User: Here are a target, a DUF4253 domain-containing protein from Nocardioides, and a nanobody designed for it. How does the nanobody sit?

Target: MYSKPYDEMTRLEQKMFWAVREGAMLHELPMSEVDNPGSDNEVRWPAEQPEDCAGVLLRWFDEGLVGVMTTEDERDLPSAEARRVLADHEAWSSTHSLFITDSGDAALI

Starting nanobody: QVQLQESGGGLVQPGGSLRLSCAASGSDFSAYGYGWYRQPPGKQREWVATISTDGNTRYADSVKGRFAISRDNAKNTVYLQMNDLKPEDTAVYYCNAFLGRSRSWGQGTQVTVSS

Predicted complex (target, then binder):
Amino acid sequence: MYSKPYDEMTRLEQKMFWAVREGAMLHELPMSEVDNPGSDNEVRWPAEQPEDCAGVLLRWFDEGLVGVMTTEDERDLPSAEARRVLADHEAWSSTHSLFITDSGDAALI
Amino acid sequence: QVQLQESGGGLVQPGGSLRLSCAASGSDFSAYGYGWYRQPPGKQREWVATISTDGNTRYADSVKGRFAISRDNAKNTVYLQMNDLKPEDTAVYYCNAFLGRSRSWGQGTQVTVSS
Repeated sequence: MYSKPYDEMTRLEQKMFWAVREGAMLHELPMSEVDNPGSDNEVRWPAEQPEDCAGVLLRWFDEGLVGVMTTEDERDLPSAEARRVLADHEAWSSTHSLFITDSGDAALI
Repeated sequence: QVQLQESGGGLVQPGGSLRLSCAASGSDFSAYGYGWYRQPPGKQREWVATISTDGNTRYADSVKGRFAISRDNAKNTVYLQMNDLKPEDTAVYYCNAFLGRSRSWGQGTQVTVSS
């Protein structure tokens, strides 16, 4: 049974963990963001290289933990198409979004 | 499934403020996370802010310090307070609800920032 606790993730993996659970659109994955600004719990996430984001997501995809869907009508992409879309990070756009699978929800804790 | 209805959009001058509301129905409001997205004219939809079930907030850098997302579990409503509005904030704003792989979108509300 596969499991990876949040505290054992790299910073990049932690950023992608939130992206997957929130159903992020692919083109936004490398962008910088801030959590809880102005509070003691503020976290800043720097901009990332798209290929580094793709590396994490492809690993999780190949482990069955994440999937890709169309953003507008939320249709799951077939496995081979989803993998091609994740790998083609130069073409990432708002047309595709991430989702977490049941296995991913259990494993990425 | 969750039904979402945005309101509060309109025309405002630069430097002005608006508060968007997103009324949720048809599900257990407190079990979902919520977000605001926007689509500027001729551009891709972009994420603005998210609020988790436990109240943690996340923002795109472009709106940090100007926008505030909040939720009122008693009213089943999510808010986006938008201050110091700029012409580049002009967009259709969408509310989004998420839980696991479940996603729901509202129909959107237009915000226009112009002299």

Reply: All structures and binding outcomes here come from computer prediction, with nothing measured in an assay. Numbering runs sequentially along each chain, without an antibody scheme.

The nanobody's CDR2 lies along a target strand and the following loop, with Tyr59 and Thr57 pairing backbones with the target's Val34 and Asn36. Its Arg58 rests on the target's Trp18 and forms salt bridges with Glu22, Glu33 and Asp35. The binder's Thr50 and Phe98 also meet Glu22.

In CDR3, Arg101 pairs with the target's Asp76, and Arg103 lies against Met69 and Glu74. Framework residues Tyr37, Gln44, Arg45 and Trp47 cover the target's Met25, His27, Glu28 and Ser94. This design is the baseline until a mutant beats it.

User: Is a mutant with valine in place of Arg58, leucine in place of Phe98 and leucine in place of Arg101 going to bind worse?

Reply: Yes, far worse by prediction, with no reliable pose. Both arginines pair with target carboxylates, which hydrocarbon side chains cannot do. Lost charge pairing is a likely cause, though the mutations aren't separated.

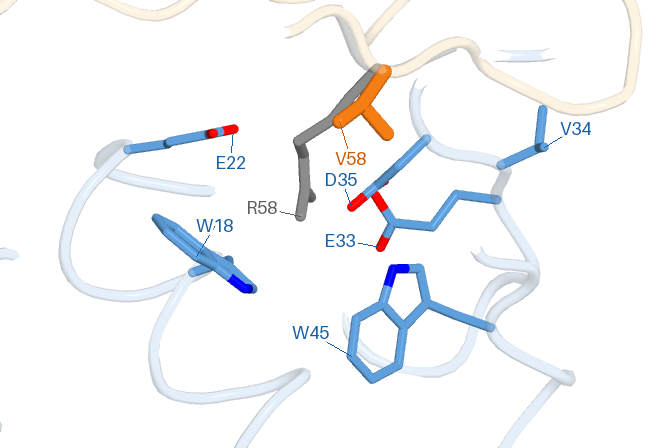
Valine in place of Arg58, overlaid on the baseline pose, with the old side chain gray, the new one orange and target residues including Glu22, Glu33 and Asp35 blue. Only one of the repeated predictions is pictured each time, with dashes for its possible hydrogen bonds; some don't hold up in repeat predictions, and the text doesn't count them.

User: Label serine in place of Thr50, glycine in place of Thr57 and methionine in place of Phe98 as gain, loss or neutral.

Reply: A large predicted loss, with no dependable placement. Thr50 hydrogen-bonds to the target's Glu22 and, like Phe98, presses against it. Serine keeps the hydroxyl but lacks the methyl, while glycine may loosen the backbone that pairs with Asn36.

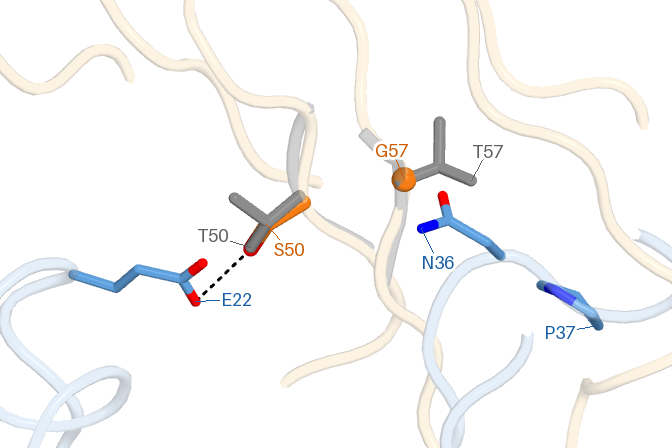
Glycine in place of Thr57 and serine in place of Thr50, with target Glu22, Asn36 and Pro37.

User: Do lysine in place of Arg58 and arginine in place of Tyr59 make a better binder?

Reply: No, a much worse one is predicted, and its pose is uncertain. Lysine keeps the charge, but its single amine may not span three carboxylates as arginine's broad guanidinium does. The tyrosine ring lying on the target's Pro37 goes too.

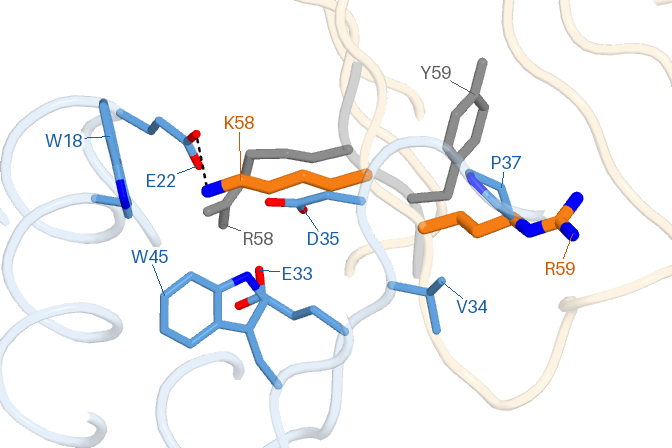
Lysine in place of Arg58 and arginine in place of Tyr59, with target Glu22, Glu33, Asp35 and Pro37.

User: Would you expect serine in place of Thr53, phenylalanine in place of Asn56 and lysine in place of Arg103 to destabilise the complex?

Reply: No, stability likely stays about the same. Position 53 makes no lasting contact either way. Phe56 leans on the target's Asn36, which asparagine only grazed, and Lys103 trades contact with Glu74 for a hydrogen bond to Gly23's backbone. The starting design remains the baseline.

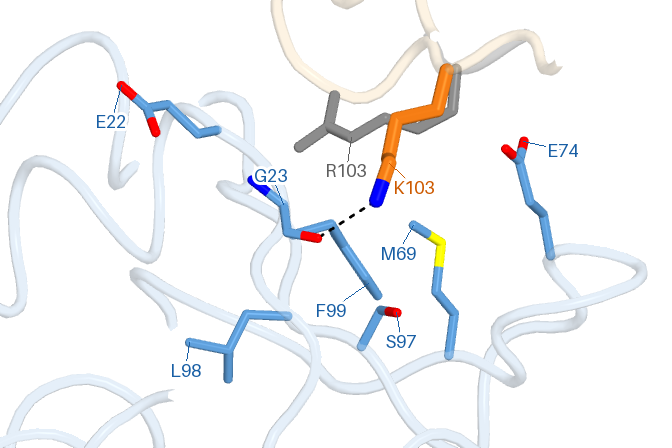
Lysine in place of Arg103, with target Gly23, Met69 and Glu74.

User: Will arginine in place of Thr57, lysine in place of Arg101 and lysine in place of Arg103 bind worse?

Reply: No, it is predicted to bind better, and becomes the baseline. Arg57 keeps the backbone bonds to the target's Asn36, and neighbouring Asn56 gains a hydrogen bond there. Lys101 retains the Asp76 salt bridge, and Lys103 again reaches Gly23. Extra positive charge may suit this acidic surface, but no single mutation can take credit.

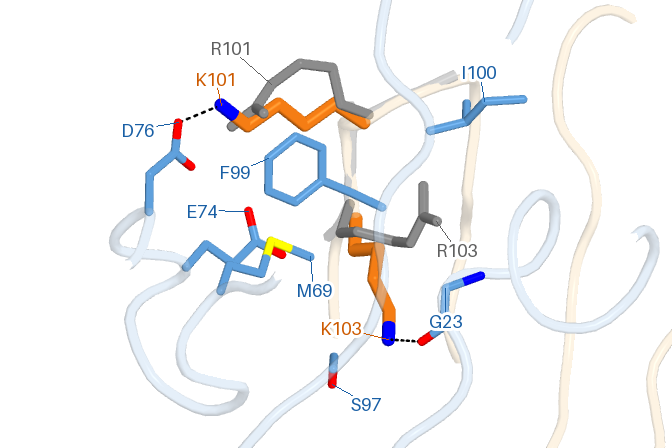
Lysines in place of Arg103 and Arg101, with target Gly23, Met69 and Asp76.

User: Gain, loss or neutral for glycine in place of Tyr59 and leucine in place of Phe98?

Reply: A predicted gain, and both are carried forward. The mutated sites don't explain it: Gly59 keeps the backbone pairing with the target's Val34 but gives up Pro37, and Leu98 only brushes Glu22. Elsewhere, the binder's Tyr37 leaves Met25, while Lys101 gains Met69 and Glu74, and Ser102's backbone bonds to Glu74. Smaller side chains may let CDR3 settle closer.

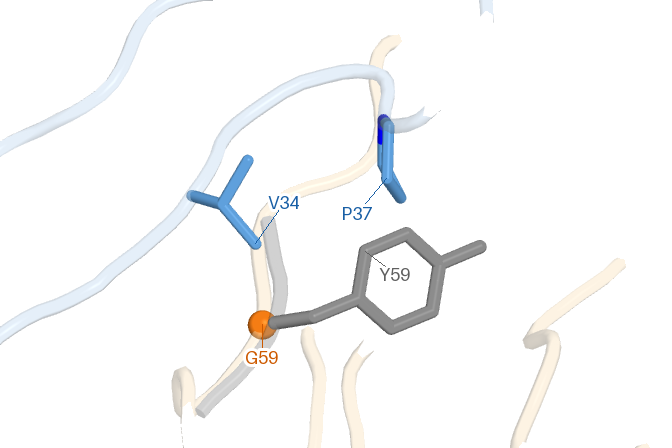
Glycine in place of Tyr59, with target Val34 and Pro37.

User: Do threonine in place of Ser52, glutamine in place of Gly55 and tyrosine in place of Asn56 improve the binder?

Reply: Yes, by prediction, making this the new baseline. These positions previously had almost no contact. Now Thr52 touches the target's Trp18, while Tyr56 lies against Trp18, Asp35 and Asn36 and hydrogen-bonds to Asp35. A ring with a hydroxyl plausibly suits this mixed aromatic and acidic patch. Gln55 just skims Asn36, and Lys101 slips off Glu74.

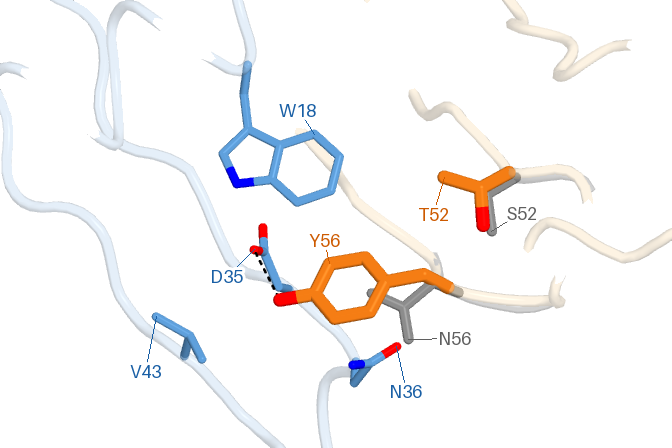
Tyrosine in place of Asn56 and threonine in place of Ser52, with target Trp18, Asp35 and Asn36.

User: Would histidine in place of Thr50, leucine in place of Arg57 and lysine in place of Arg58 destabilise the complex?

Reply: Yes, likely severely, as no convincing pose emerges. Thr50 and Arg58 both hold the target's Glu22. Histidine may crowd that spot, lysine may again fall short of arginine's reach, and leucine removes a positive charge.

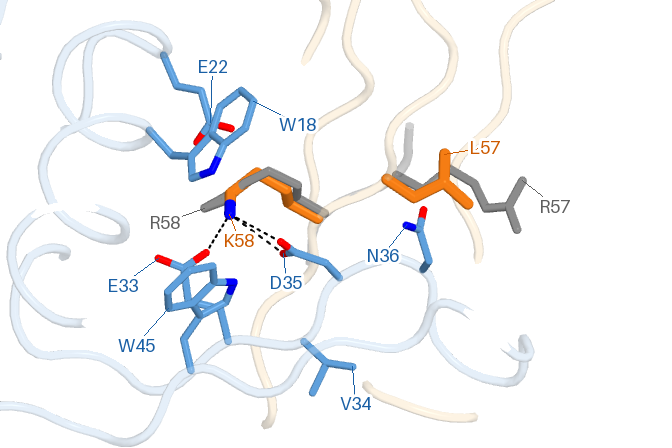
Lysine in place of Arg58 and leucine in place of Arg57, with target Glu22, Glu33, Asp35 and Asn36.

User: Is binding going to be worse with asparagine in place of Arg57, alanine in place of Arg58 and histidine in place of Ser102?

Reply: Yes, predicted binding falls sharply, without a trustworthy pose. Positions 57 and 102 bond through backbone, which the replacements could still offer. That points toward alanine, which can neither cover the target's Trp18 nor pair with the surrounding acids.

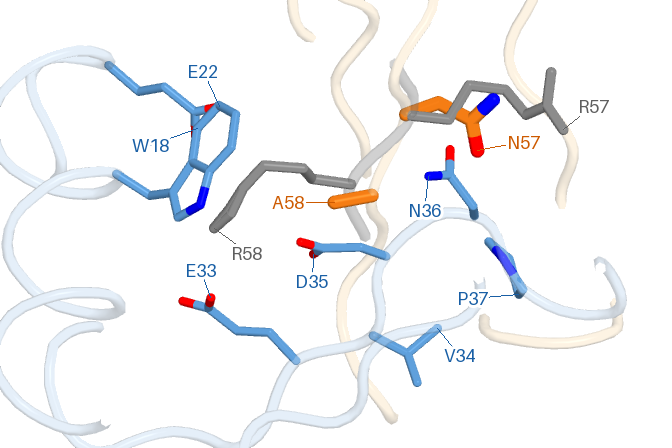
Alanine in place of Arg58 and asparagine in place of Arg57, overlaid on the baseline pose, with target Trp18, Glu22, Asp35 and Asn36.

User: How would you label glutamine in place of Tyr56, tyrosine in place of Gly59 and arginine in place of Lys101?

Reply: As a large predicted loss. Gln56 hardly reaches the target's Trp18, Asp35 and Asn36, and the hydrogen bond to Asp35 disappears. Tyr59 regains Pro37, while Arg101 keeps Asp76 but loses Met69. The missing ring at 56 is a plausible cause, though both reversions may contribute.

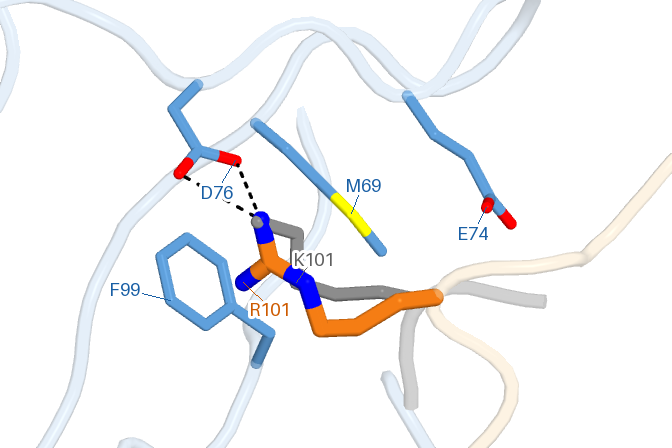
Arginine in place of Lys101, with target Met69, Asp76 and Phe99.

User: Do glutamine in place of Tyr56, glutamate in place of Arg57 and histidine in place of Leu98 make it better?

Reply: No, far worse in the prediction, which finds no settled pose. Besides removing the tyrosine ring and changing the leucine beside the target's Glu22, this puts a negative charge near the target's acidic strand, where repulsion seems likely.

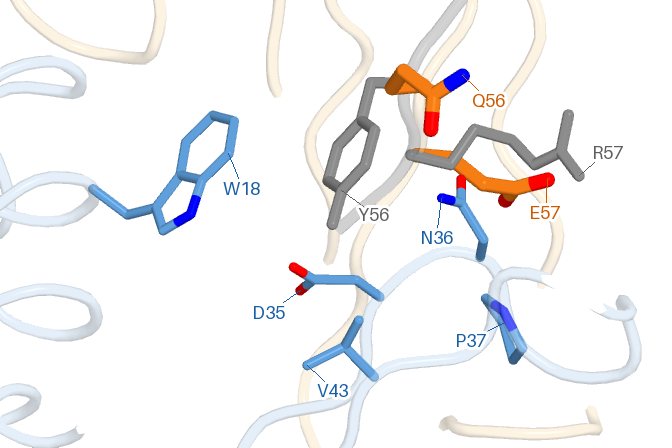
Glutamine in place of Tyr56 and glutamate in place of Arg57, overlaid on the baseline pose, with target Trp18, Asp35 and Asn36.

User: Would you expect arginine in place of Tyr56, asparagine in place of Arg58 and proline in place of Ser102 to destabilise it?

Reply: Yes, strong destabilisation is expected, and the pose is unresolved. Two side chains covering the target's Trp18 and Asp35 change together, and a nearby arginine apparently cannot compensate. Proline also lacks an amide hydrogen and may disturb the backbone bond to Glu74.

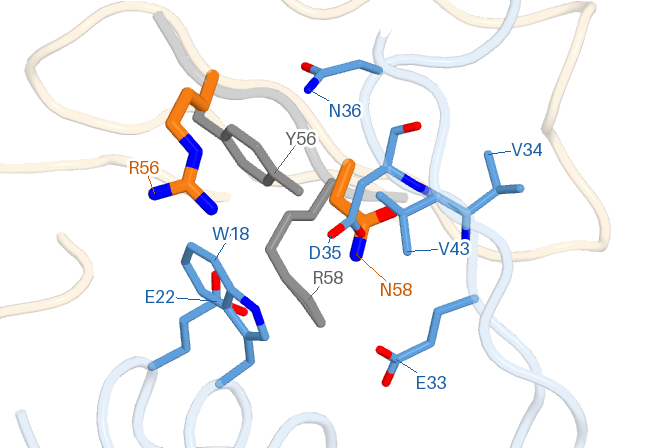
Asparagine in place of Arg58 and arginine in place of Tyr56, overlaid on the baseline pose, with target Trp18, Glu22, Glu33 and Asp35.

User: Will aspartate in place of Tyr56 and arginine in place of Lys103 bind worse?

Reply: Yes, far worse, as modelled. Asp56 touches only the target's Asn36 and may be repelled by Asp35. Arg103 keeps the lysine's bonds to Glu22, Gly23 and Glu74, but the binder's Ser102 loses Glu74, and its Trp105 loses the hold it has acquired on Thr71 and Glu72.

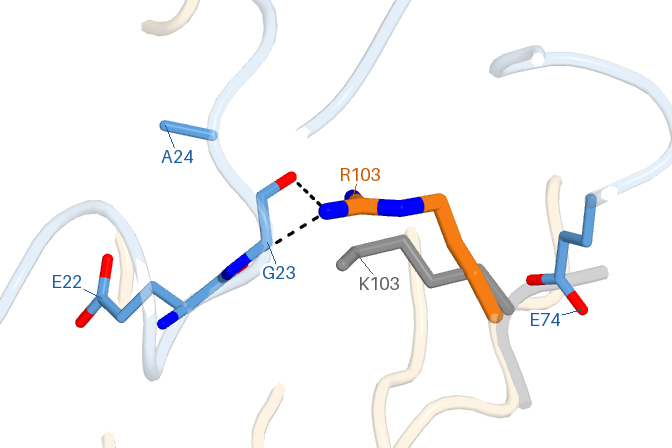
Arginine in place of Lys103, with target Glu22, Gly23 and Glu74.

User: Gain, loss or neutral for phenylalanine in place of Tyr56, arginine in place of Lys101 and arginine in place of Lys103?

Reply: Loss, predicted to be large. Phe56 loses the target's Trp18 and, lacking a hydroxyl, the Asp35 hydrogen bond. Arg101 leaves Met69, and Arg103 swaps its Glu22 bond for one to Ser97. The binder's Thr50, Ser102 and Trp105 also lose hydrogen bonds, though Lys64 gains a salt bridge to Glu42. With changes this widespread, the hydroxyl alone can't be blamed.

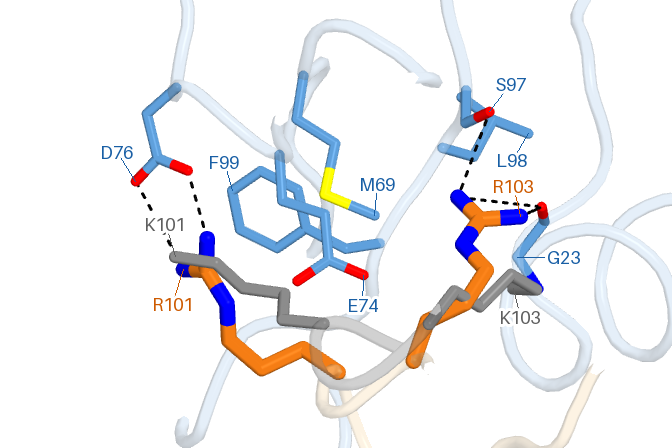
Arginines in place of Lys103 and Lys101, with target Gly23, Met69, Asp76 and Ser97.

User: Do valine in place of Thr52, valine in place of Leu98 and lysine in place of Gly100 make a better binder?

Reply: No, a much poorer one is predicted. Val52 loses the target's Trp18, while Val98 still meets Glu22. Where glycine made only glancing contacts, Lys100 forms salt bridges with the target's Asp102 and Asp105. Yet the binder's Ser102 and Trp105 let go of Glu74 and Thr71, suggesting that CDR3 is pulled out of position.

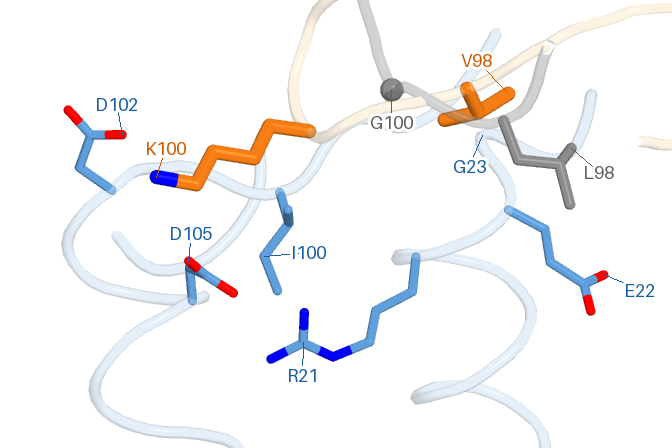
Lysine in place of Gly100 and valine in place of Leu98, with target Glu22, Asp102 and Asp105.

User: Would tyrosine in place of Leu98 and tryptophan in place of Gly100 destabilise the complex?

Reply: Yes, it is likely less stable. Tyr98 stays against the target's Glu22, and Trp100 reaches the target's Ile100, Asp102 and Asp105. The same Ser102 and Trp105 contacts vanish, so a large side chain at binder position 100 may displace the loop whatever its chemistry.

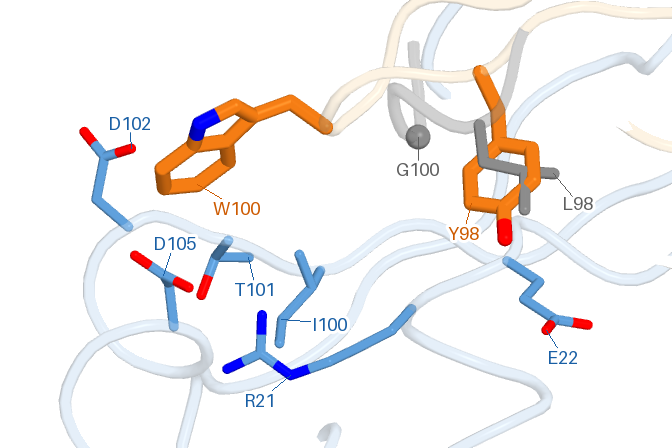
Tryptophan in place of Gly100 and tyrosine in place of Leu98, with target Glu22, Ile100, Asp102 and Asp105.

User: Is asparagine in place of Thr50 with leucine in place of Tyr56 going to bind worse?

Reply: Yes, much worse by prediction, with no credible pose. Leucine cannot reproduce tyrosine's hydrogen bond to the target's Asp35, and asparagine may not fit against Glu22 as threonine does.

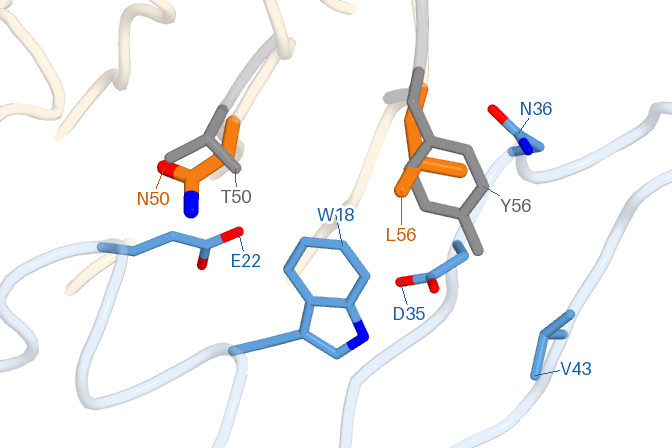
Leucine in place of Tyr56 and asparagine in place of Thr50, with target Trp18, Glu22 and Asp35.

User: Which design comes out best?

Reply: The baseline carrying Thr52, Gln55, Tyr56, Arg57, Gly59, Leu98, Lys101 and Lys103. It has a confidently modelled interface and is predicted to bind far better than the start.

Final nanobody: QVQLQESGGGLVQPGGSLRLSCAASGSDFSAYGYGWYRQPPGKQREWVATITTDQYRRGADSVKGRFAISRDNAKNTVYLQMNDLKPEDTAVYYCNALLGKSKSWGQGTQVTVSS

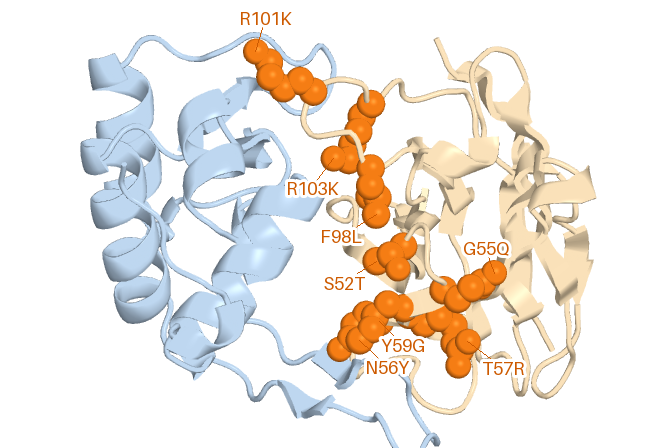
The final complex, with the target pale blue, the binder pale orange and side chains differing from the start as orange spheres.

User: So what does this target want from a binder?

Reply: The predictions favor a CDR2 fitted around the target's Trp18, Glu22, Glu33 and Asp35: arginine at 58 to span the acids, threonine at 50 for Glu22, and tyrosine at 56 with threonine at 52 to cover Trp18. Positions 57 and 59 pair through backbone, with arginine and glycine in the best design, while the framework holds the target's Met25 to Glu28.

In CDR3, they favor leucine at 98, glycine at 100, and lysines at 101 and 103 for the target's Asp76 and the backbone of Glu22 and Gly23. Binder Ser102 and Trp105 should stay against Glu74 and Thr71.

They argue against replacing Arg58 or Thr50, even conservatively, giving up Tyr56, placing acids at 56 or 57, and adding bulk at 100. Because every mutant combines mutations, each preference remains an inference.